# Substitutions in a minibinder against a DUF4494 domain-containing protein

The target was a DUF4494 domain-containing protein from Weeksellaceae.

Target sequence: MSIKGIVFKEISDHLEAQVEELIYIDKDRGQVEKENIVMVPKPAVLIAFMRFEWSDIGNGIKEGKGVVRVRVICENYAESYTGSIDQELALAFFDLNEKVDAALEGLSGTKFSELKKVADEDDLDHNNVIVTVYEYEATITDDTKANCSQMIKVDAEPIVKYVAKENLPERQVNTESDFIVKM

Starting binder sequence: SMAEIIIRKVRELQPGEEDALLKFIKQNAGKVTKKAMRRILRAYMKLPDPTIRLADEISEIVKAKN

Backbone model:
Amino acid sequence: MSIKGIVFKEISDHLEAQVEELIYIDKDRGQVEKENIVMVPKPAVLIAFMRFEWSDIGNGIKEGKGVVRVRVICENYAESYTGSIDQELALAFFDLNEKVDAALEGLSGTKFSELKKVADEDDLDHNNVIVTVYEYEATITDDTKANCSQMIKVDAEPIVKYVAKENLPERQVNTESDFIVKM
Amino acid sequence: SMAEIIIRKVRELQPGEEDALLKFIKQNAGKVTKKAMRRILRAYMKLPDPTIRLADEISEIVKAKN
């Protein structure tokens, strides 16, 4: 499992446990922009890893700093329930968003440091769907290649065979088809 | 488990079997947890051509679980 796959799974599992209203949590593949948003089961969360900048921190370990974008996707029933219930639907929407943010703010995992919200935004471009965007600054530690750079205290023999083997596979990163509709 | 049986039926879904699958899910929804029903929904959404109707029907079953 790729480093981002591990981080995604930890965030997804935590959201599932903390926010019972969510029925669908998935990798964000641009479902909102492709206008296939009606196909997304709702209420949902879509998670994207925005530009991460990586640096070496020693012993084959890399540190990535970037943004985890979380889009909360809700049905908008206000047009279906004209009259007094519009306020109740709006309040339920805010309650869901608050639960998602509360579950994520300050969350850390085995491979990532505390998430810190740095932006929020409402996306109101869709008639029957409410999209809320949260952005969390994150630091991810990629130690999947630490064995390739081990310091051997006694023998000092290089691990050339590890480097050669690991440098060949390029598709060890997650495959999108494992998580989302294949299109 | 019942969840695994349903997921297998989702993965093996053939054209024209959608109503039978939905009926089977509804009949056995009480035998699976909400978490398992979310797994079933995800398995359906992984198919190459999921329909809005079936996605919505399964979603409503998930919402109905506590």
């Amino acid at each position: 499992m790729s480093i981002k796959g591990i981080v995604f799974k930890e965030i997804s599992d935590h959201l599932e446990a903390q926010v019972e209203e969510l029925i669908y949590i998935d990798k964000d593949r641009g479902q909102v922009e492709k206008e296939n948003i009606v196909m997304v089961p709702k209420p949902a969360v879509l998670i994207a890893f925005m530009r991460f900048e990586w640096s070496d921190i020693g012993n084959g370990i890399k540190e990535g700093k970037g943004v985890v974008r979380v889009r909360v996707i809700c049905e908008n029933y206000a047009e279906s329930y004209t009259g007094s219930i519009d306020q109740e639907l709006a309040l339920a929407f805010f309650d869901l968003n608050e639960k998602v943010d509360a579950a994520l703010e300050g969350l850390s995992g085995t491979k990532f440091s505390e998430l810190k919200k740095v932006a929020d935004e409402d996306d109101l471009d869709h008639n029957n769907v409410i999209v809320t965007v949260y952005e969390y600054e994150a630091t991810i530690t990629d130690d999947t290649k630490a064995n390739c750079s081990q310091m051997i205290k006694v023998d000092a023999e290089p691990i050339v065979k590890y480097v050669a083997k690991e440098n060949l596979p390029e598709r060890q990163v997650n495959t999108e088809s494992d998580f989302i509709v294949k299109m | 488990s019942m969840a695994e049986i349903i997921i297998r039926k989702v993965r093996e879904l053939q054209p024209g079997e959608e109503d039978a699958l939905l009926k089977f899910i509804k009949q056995n929804a009480g035998k699976v947890t909400k978490k398992a029903m979310r797994r079933i929904l995800r398995a359906y959404m992984k198919l190459p051509d999921p329909t809005i109707r079936l996605a919505d029907e399964i979603s409503e079953i998930v919402k109905a679980k506590n």

All structures and effects described here were computed, and none was confirmed by experiment.

## S59W

With the starting binder as the reference, S59 in helix 4, which only grazed target I23 and P41, became tryptophan. The substitution was predicted to weaken binding greatly. The variant could not be placed on the target with confidence, perhaps because an indole needs far more room than the serine occupied.

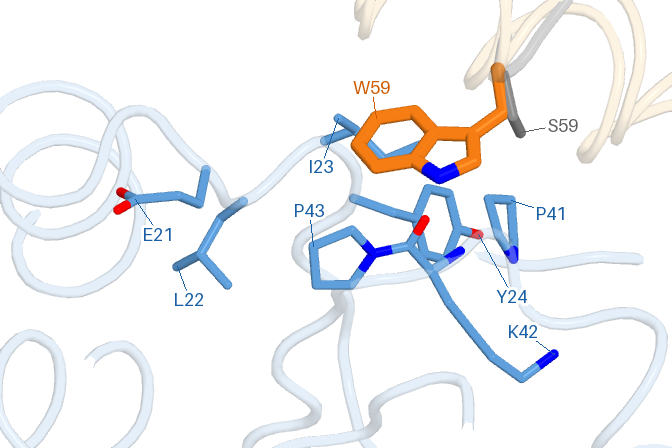
Binder S59W near target I23 and P41, overlaid on the reference pose, with the old side chain gray, the new one orange and target residues blue. Dashes in these pictures mark polar contacts in a single prediction; a bond that most other predictions lack is treated as absent in the text.

## L41R

Binder L41, in helix 3, sat against target I23, Y24 and P41. With arginine there, the variant was predicted to bind much more weakly and was dropped. No reliable complex emerged, and the likely cost was burying a charge on a largely nonpolar patch.

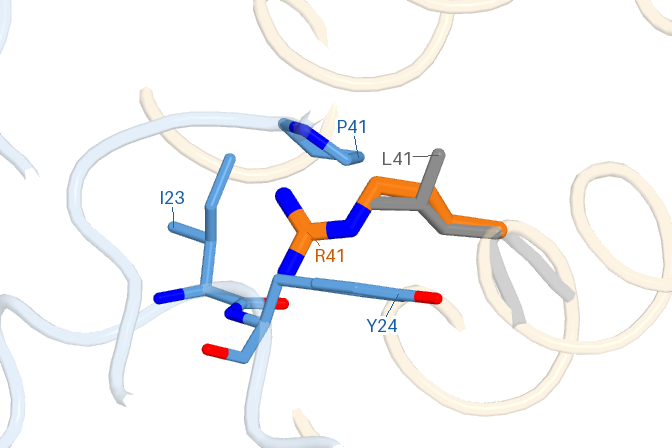
Binder L41R on the reference pose, with target I23, Y24 and P41.

## K35L

Leucine replaced binder K35, a helix 3 residue in marginal contact with target E16. This was predicted to diminish binding, so the lysine stayed. The variant's placement was uncertain, but losing a positive charge near a glutamate may have removed a useful attraction.

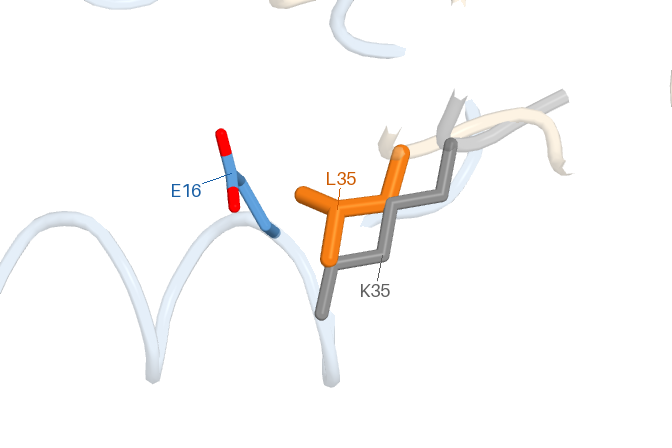
Binder K35L beside target E16.

## L41F and R53K

Binder L41, which rested on target I23, Y24 and P41, became phenylalanine, while R53 in helix 4, with no consistent target partner, became lysine. The pair was predicted to weaken binding sharply, and neither was kept. No dependable binding mode was found. A rigid ring fitting poorly in the leucine's place seemed the likelier cause, although neither substitution was tested alone.

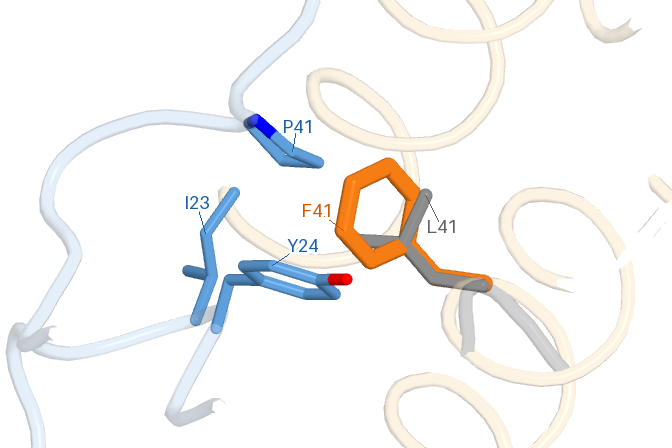
Binder L41F on the reference pose, with target I23, Y24 and P41.

## G30N and V62L

Binder G30 in helix 2, which made no lasting target contact, became asparagine, and V62 in helix 4, which lay against target I23, became leucine. Predicted binding was essentially unchanged, and the reference stood. L62 still met I23, suggesting room for either aliphatic residue. Elsewhere, binder R38 lost its salt bridge to target E16 and its packing against I23, at no evident net cost.

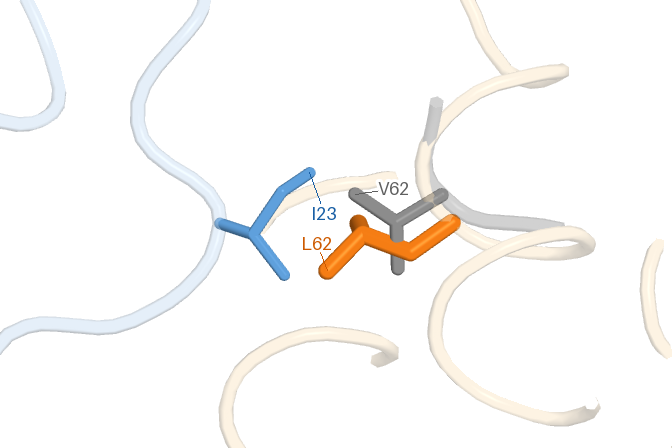
Binder V62L beside target I23.

## P50W

Binder P50, in the loop before helix 4, leaned on target M39. A tryptophan in its place was predicted to diminish binding severely and was not retained. The complex was poorly defined: the indole may have been too large, or the loop may have accommodated it badly.

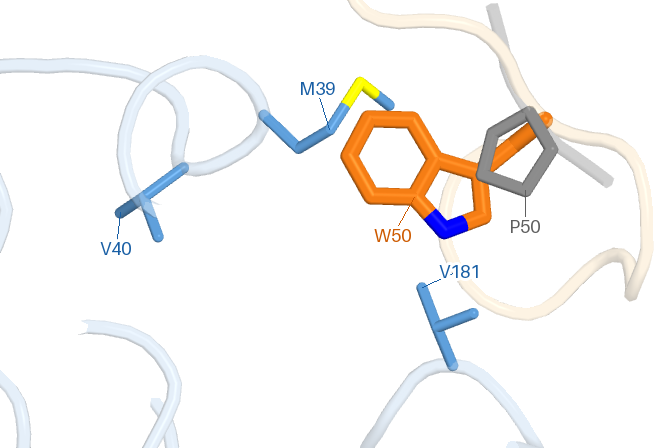
Binder P50W on the reference pose, with target M39, V40 and V181.

## R42W and P50F

Tryptophan replaced binder R42 in helix 3, which brushed target Y24 and I25, and phenylalanine replaced binder P50, next to target M39. This variant was predicted to bind far more weakly and was set aside. It had no convincing docked arrangement. The result fitted the idea that aromatic rings suit position 50 poorly, but R42W could equally have been responsible.

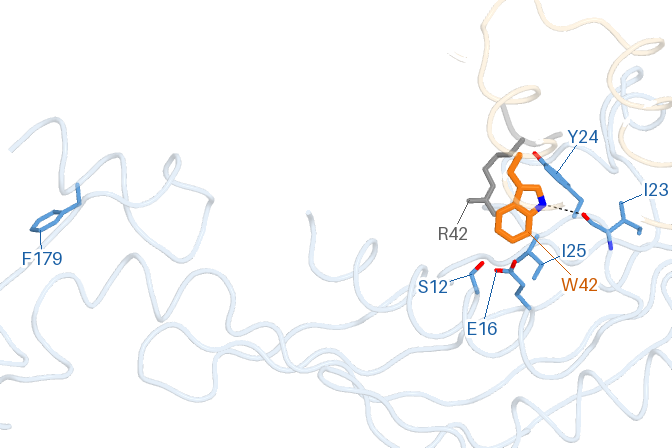
Binder R42W among target E16, I23, Y24 and I25.

## M45W

Binder M45 in helix 3, nestled among target Y24, M39 and P41, was changed to tryptophan. The prediction was for much weaker binding, so methionine remained. The new contacts could not be established, but a flexible chain can plausibly settle among three neighbors where a flat, bulky ring cannot.

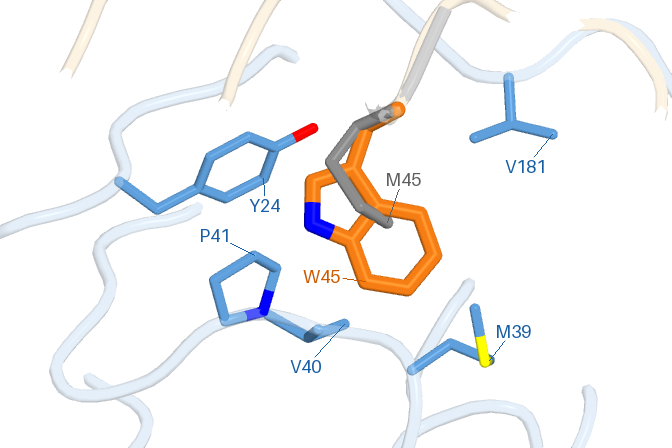
Binder M45W on the reference pose, with target Y24, M39 and P41.

## K46M and N66H

Binder K46 in helix 3 became methionine and the C-terminal N66 became histidine, neither having engaged the target steadily. The substitutions were predicted to leave binding about the same and were not carried forward. M46 found no regular partner and H66 only skimmed target E20, so the interface apparently gained little.

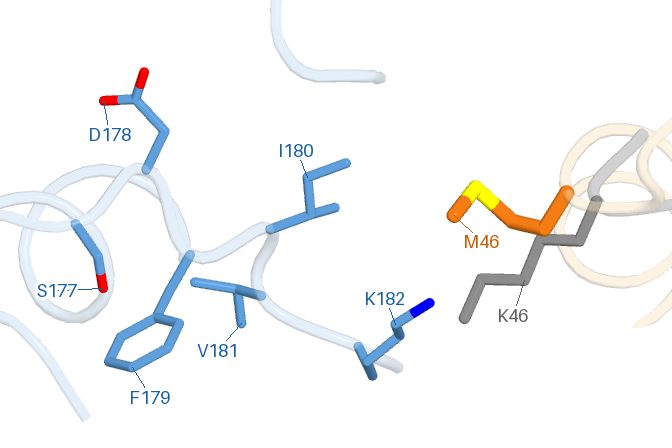
Binder K46M with target residues S177 through K182.

## P50I

Isoleucine took the place of binder P50, the loop contact with target M39. Binding was predicted to hold roughly level, and the reference kept its proline. I50 made the same contact with M39. The proline ring therefore seemed dispensable, and the trouble with tryptophan more likely came from size or shape.

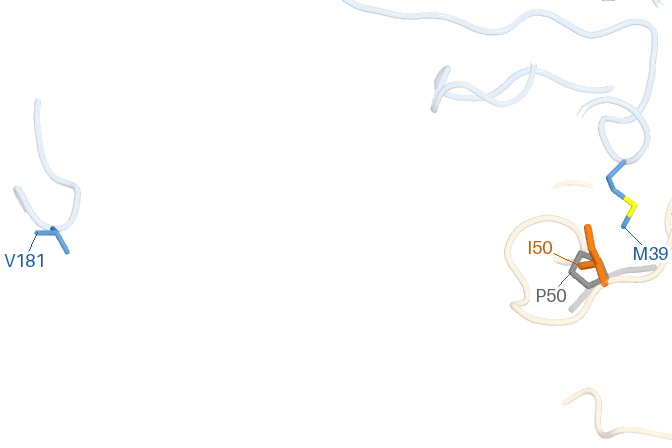
Binder P50I with target M39 and V181.

## M45G and K63H

Glycine replaced binder M45, the partner of target Y24, M39 and P41. Histidine replaced binder K63 in helix 4, which lay along target I23 and hydrogen-bonded to the backbone of target K42. Together they were predicted to weaken binding greatly, and both were discarded. No trustworthy complex was obtained. Glycine would remove the methionine's packing and could loosen helix 3, though the histidine's share remained unknown.

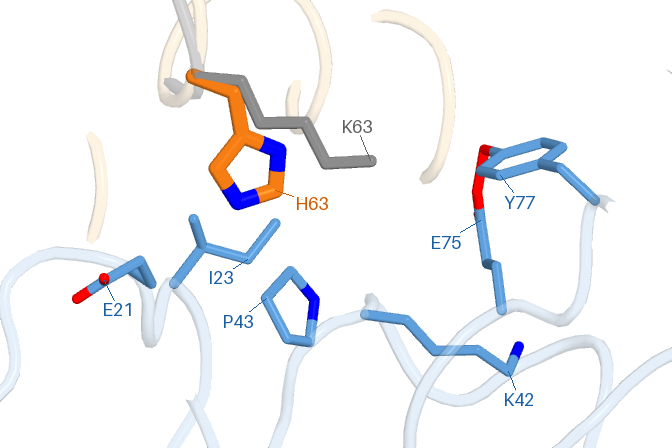
Binder K63H on the reference pose, near target I23, K42 and P43.

## R38V

Valine was substituted for binder R38 in helix 3. The arginine had packed against target E16 and I23, formed a salt bridge with E16, and hydrogen-bonded to the target backbone at E20 and L22. The variant was predicted to bind much more weakly, leaving the reference in place. Its orientation was unresolved, probably because valine has neither the reach nor the side-chain donors to make those polar contacts.

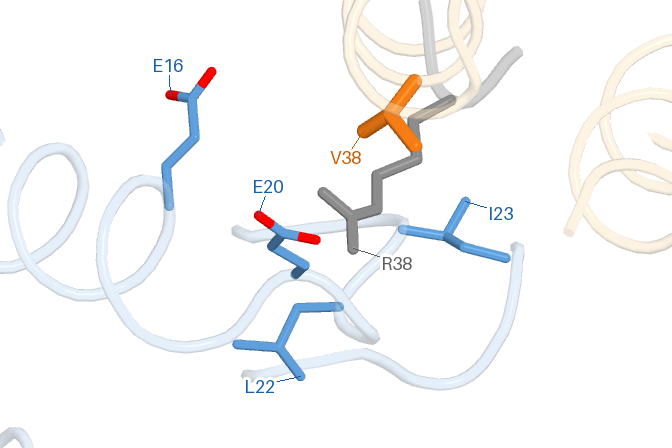
Binder R38V with target E16, E20, L22 and I23.

## A55K

Binder A55 in helix 4, which had no persistent target contact, became lysine. The substitution was predicted to strengthen binding, and this variant became the reference. K55 hydrogen-bonded to the backbone of target V38 and lay across M39 and P41, while binder K35 gained packing against target E16. Lysine offers a nonpolar stem and a hydrogen-bonding tip, which together apparently outweighed any repulsion from nearby target K42.

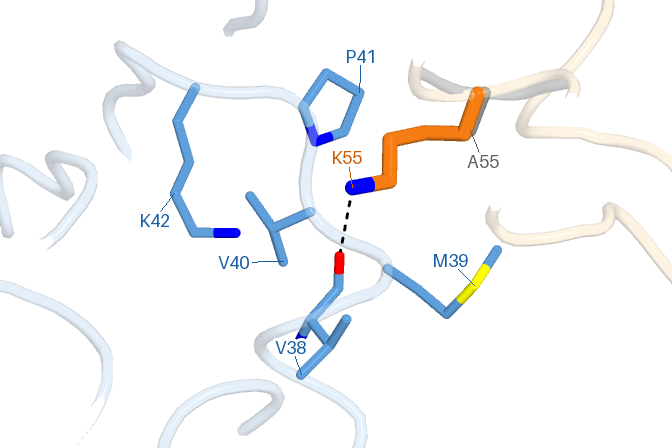
Binder A55K with target V38, M39, P41 and K42.

## K55G

Binder K55, with its hydrogen bond to target V38 and its contacts with M39 and P41, was next changed to glycine. This was predicted to diminish binding steeply, so lysine was retained. The binder could no longer be positioned reliably. Removing the side chain presumably forfeited those contacts, and glycine may also have destabilized helix 4.

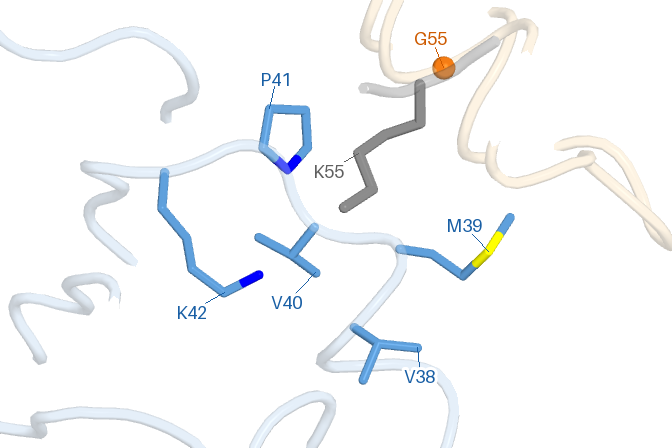
Binder K55G beside target residues V38 through K42.

## M45Y

Tyrosine was tried in place of binder M45, which contacted target Y24, M39 and P41. Far weaker binding was predicted, and the reference was unchanged. No clear binding geometry emerged. Taken with the tryptophan and, less cleanly, the glycine variant, this suggested a site that needs filling by a flexible side chain of moderate size.

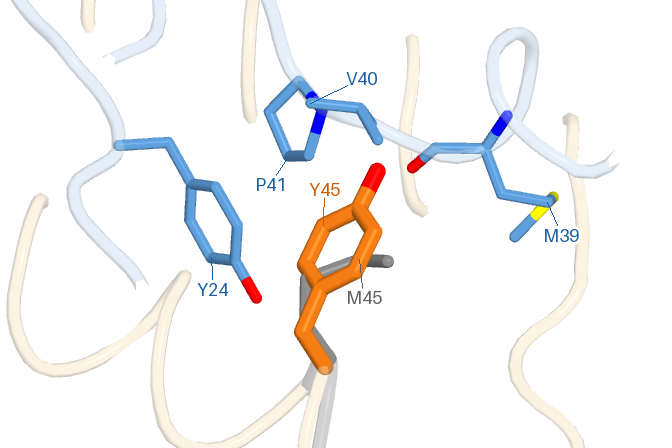
Binder M45Y on the reference pose, with target Y24, M39 and P41.

## K46H

Binder K46, still without a regular target partner, became histidine. This substitution was predicted to boost binding substantially and entered the reference. H46 both rested against target D26 and hydrogen-bonded to it. Since neither lysine nor methionine had engaged D26, the compact imidazole probably held a donor at a distance and angle that suited the aspartate.

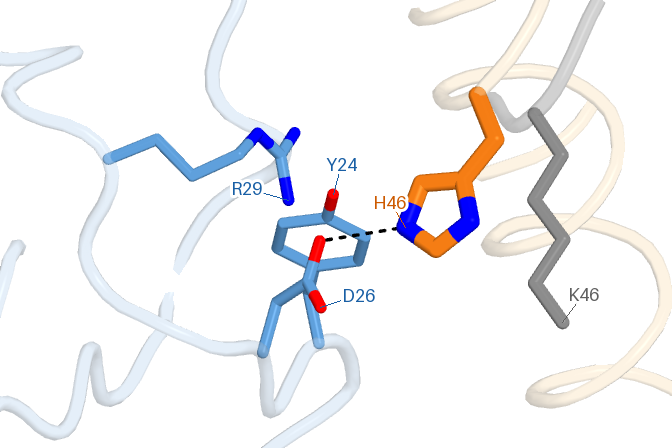
Binder K46H with target Y24, D26 and R29.

## R39D and I52L

Binder R39 in helix 3, which had no sustained target contact, became aspartate, and I52 in helix 4, which touched target V38 and M39, became leucine. The variant was predicted to bind more tightly and took over as the reference.

L52 kept both contacts, while D39 sat near the like charge of target E16. Binder K35 gained salt bridges to target D13 and E16, and binder R42 gained a hydrogen bond to the backbone of target I25. Binder K63 lost its bond to the backbone of target K42. The substituted residues' own contacts did not explain the gain. It may have come from these shifts elsewhere, and neither substitution could be credited alone.

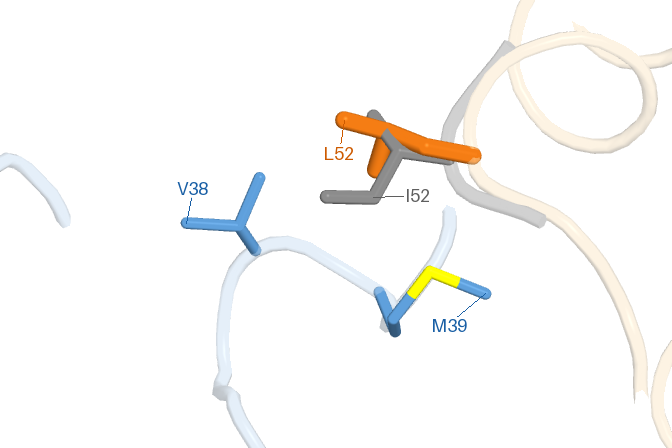
Binder I52L with target V38 and M39.

## T51S

Serine replaced binder T51, a loop residue at the fringe of target M39. No appreciable change in binding was predicted, and threonine stayed. S51 touched M39 just as lightly, and binder L52 lost its contact with target V38. The threonine's methyl group seemed to matter little.

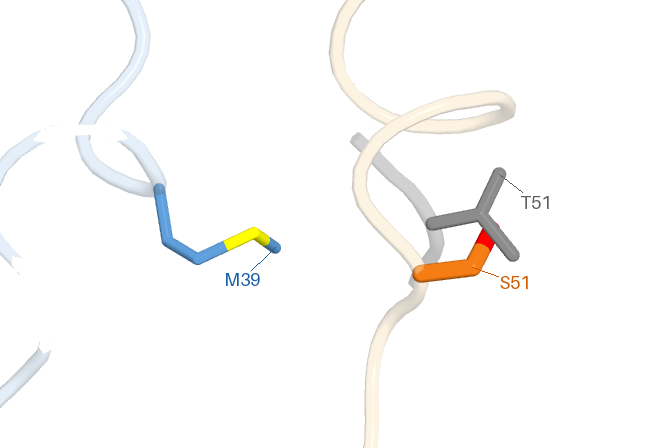
Binder T51S beside target M39.

## The design with R39D, K46H, I52L and A55K

The best design carried these four substitutions and was predicted to bind far more tightly than the starting binder, with a confidently modelled interface.

Final binder sequence: SMAEIIIRKVRELQPGEEDALLKFIKQNAGKVTKKAMRDILRAYMHLPDPTLRLKDEISEIVKAKN

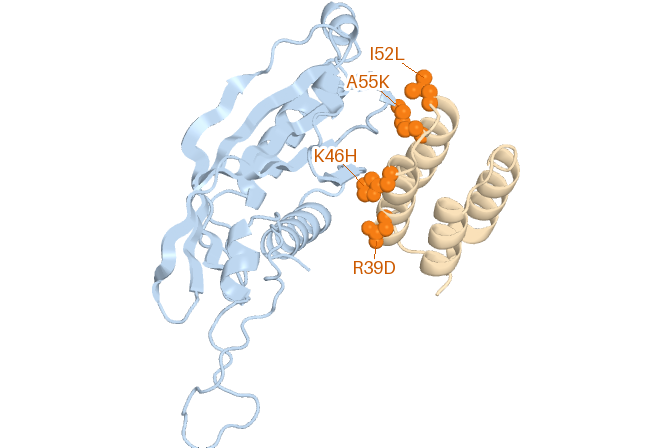
The whole final complex, with the target pale blue, the binder pale orange and the side chains that differ from the start as orange spheres.

## What the target wants from a binder

The predictions favored aliphatic or flexible nonpolar side chains over target I23, Y24, V38, M39 and P41. Binder L41 and M45 formed the center of this contact. Around them, proline or isoleucine served at 50, leucine or isoleucine at 52, and valine or leucine at 62. Lysine was preferred at 55, where it added packing and a hydrogen bond to the target backbone.

Beside that patch, the predictions favored polar side chains on helix 3. These included arginine at 38 for the backbone of target E20 and L22, lysine at 35 for target D13 and E16, and histidine at 46 for target D26. Binder K34 and R42 added bonds to the target backbone, though neither was tested alone. The salt bridge from binder R38 appeared dispensable, and D39 was supported only in combination with L52.

The predictions argued against arginine at binder position 41, aromatic rings at 45, tryptophan at 50 or 59, leucine at 35, valine at 38 and glycine at 55. Phenylalanine at 41 or 50 and glycine at 45 also looked best avoided, although that evidence came only from paired substitutions.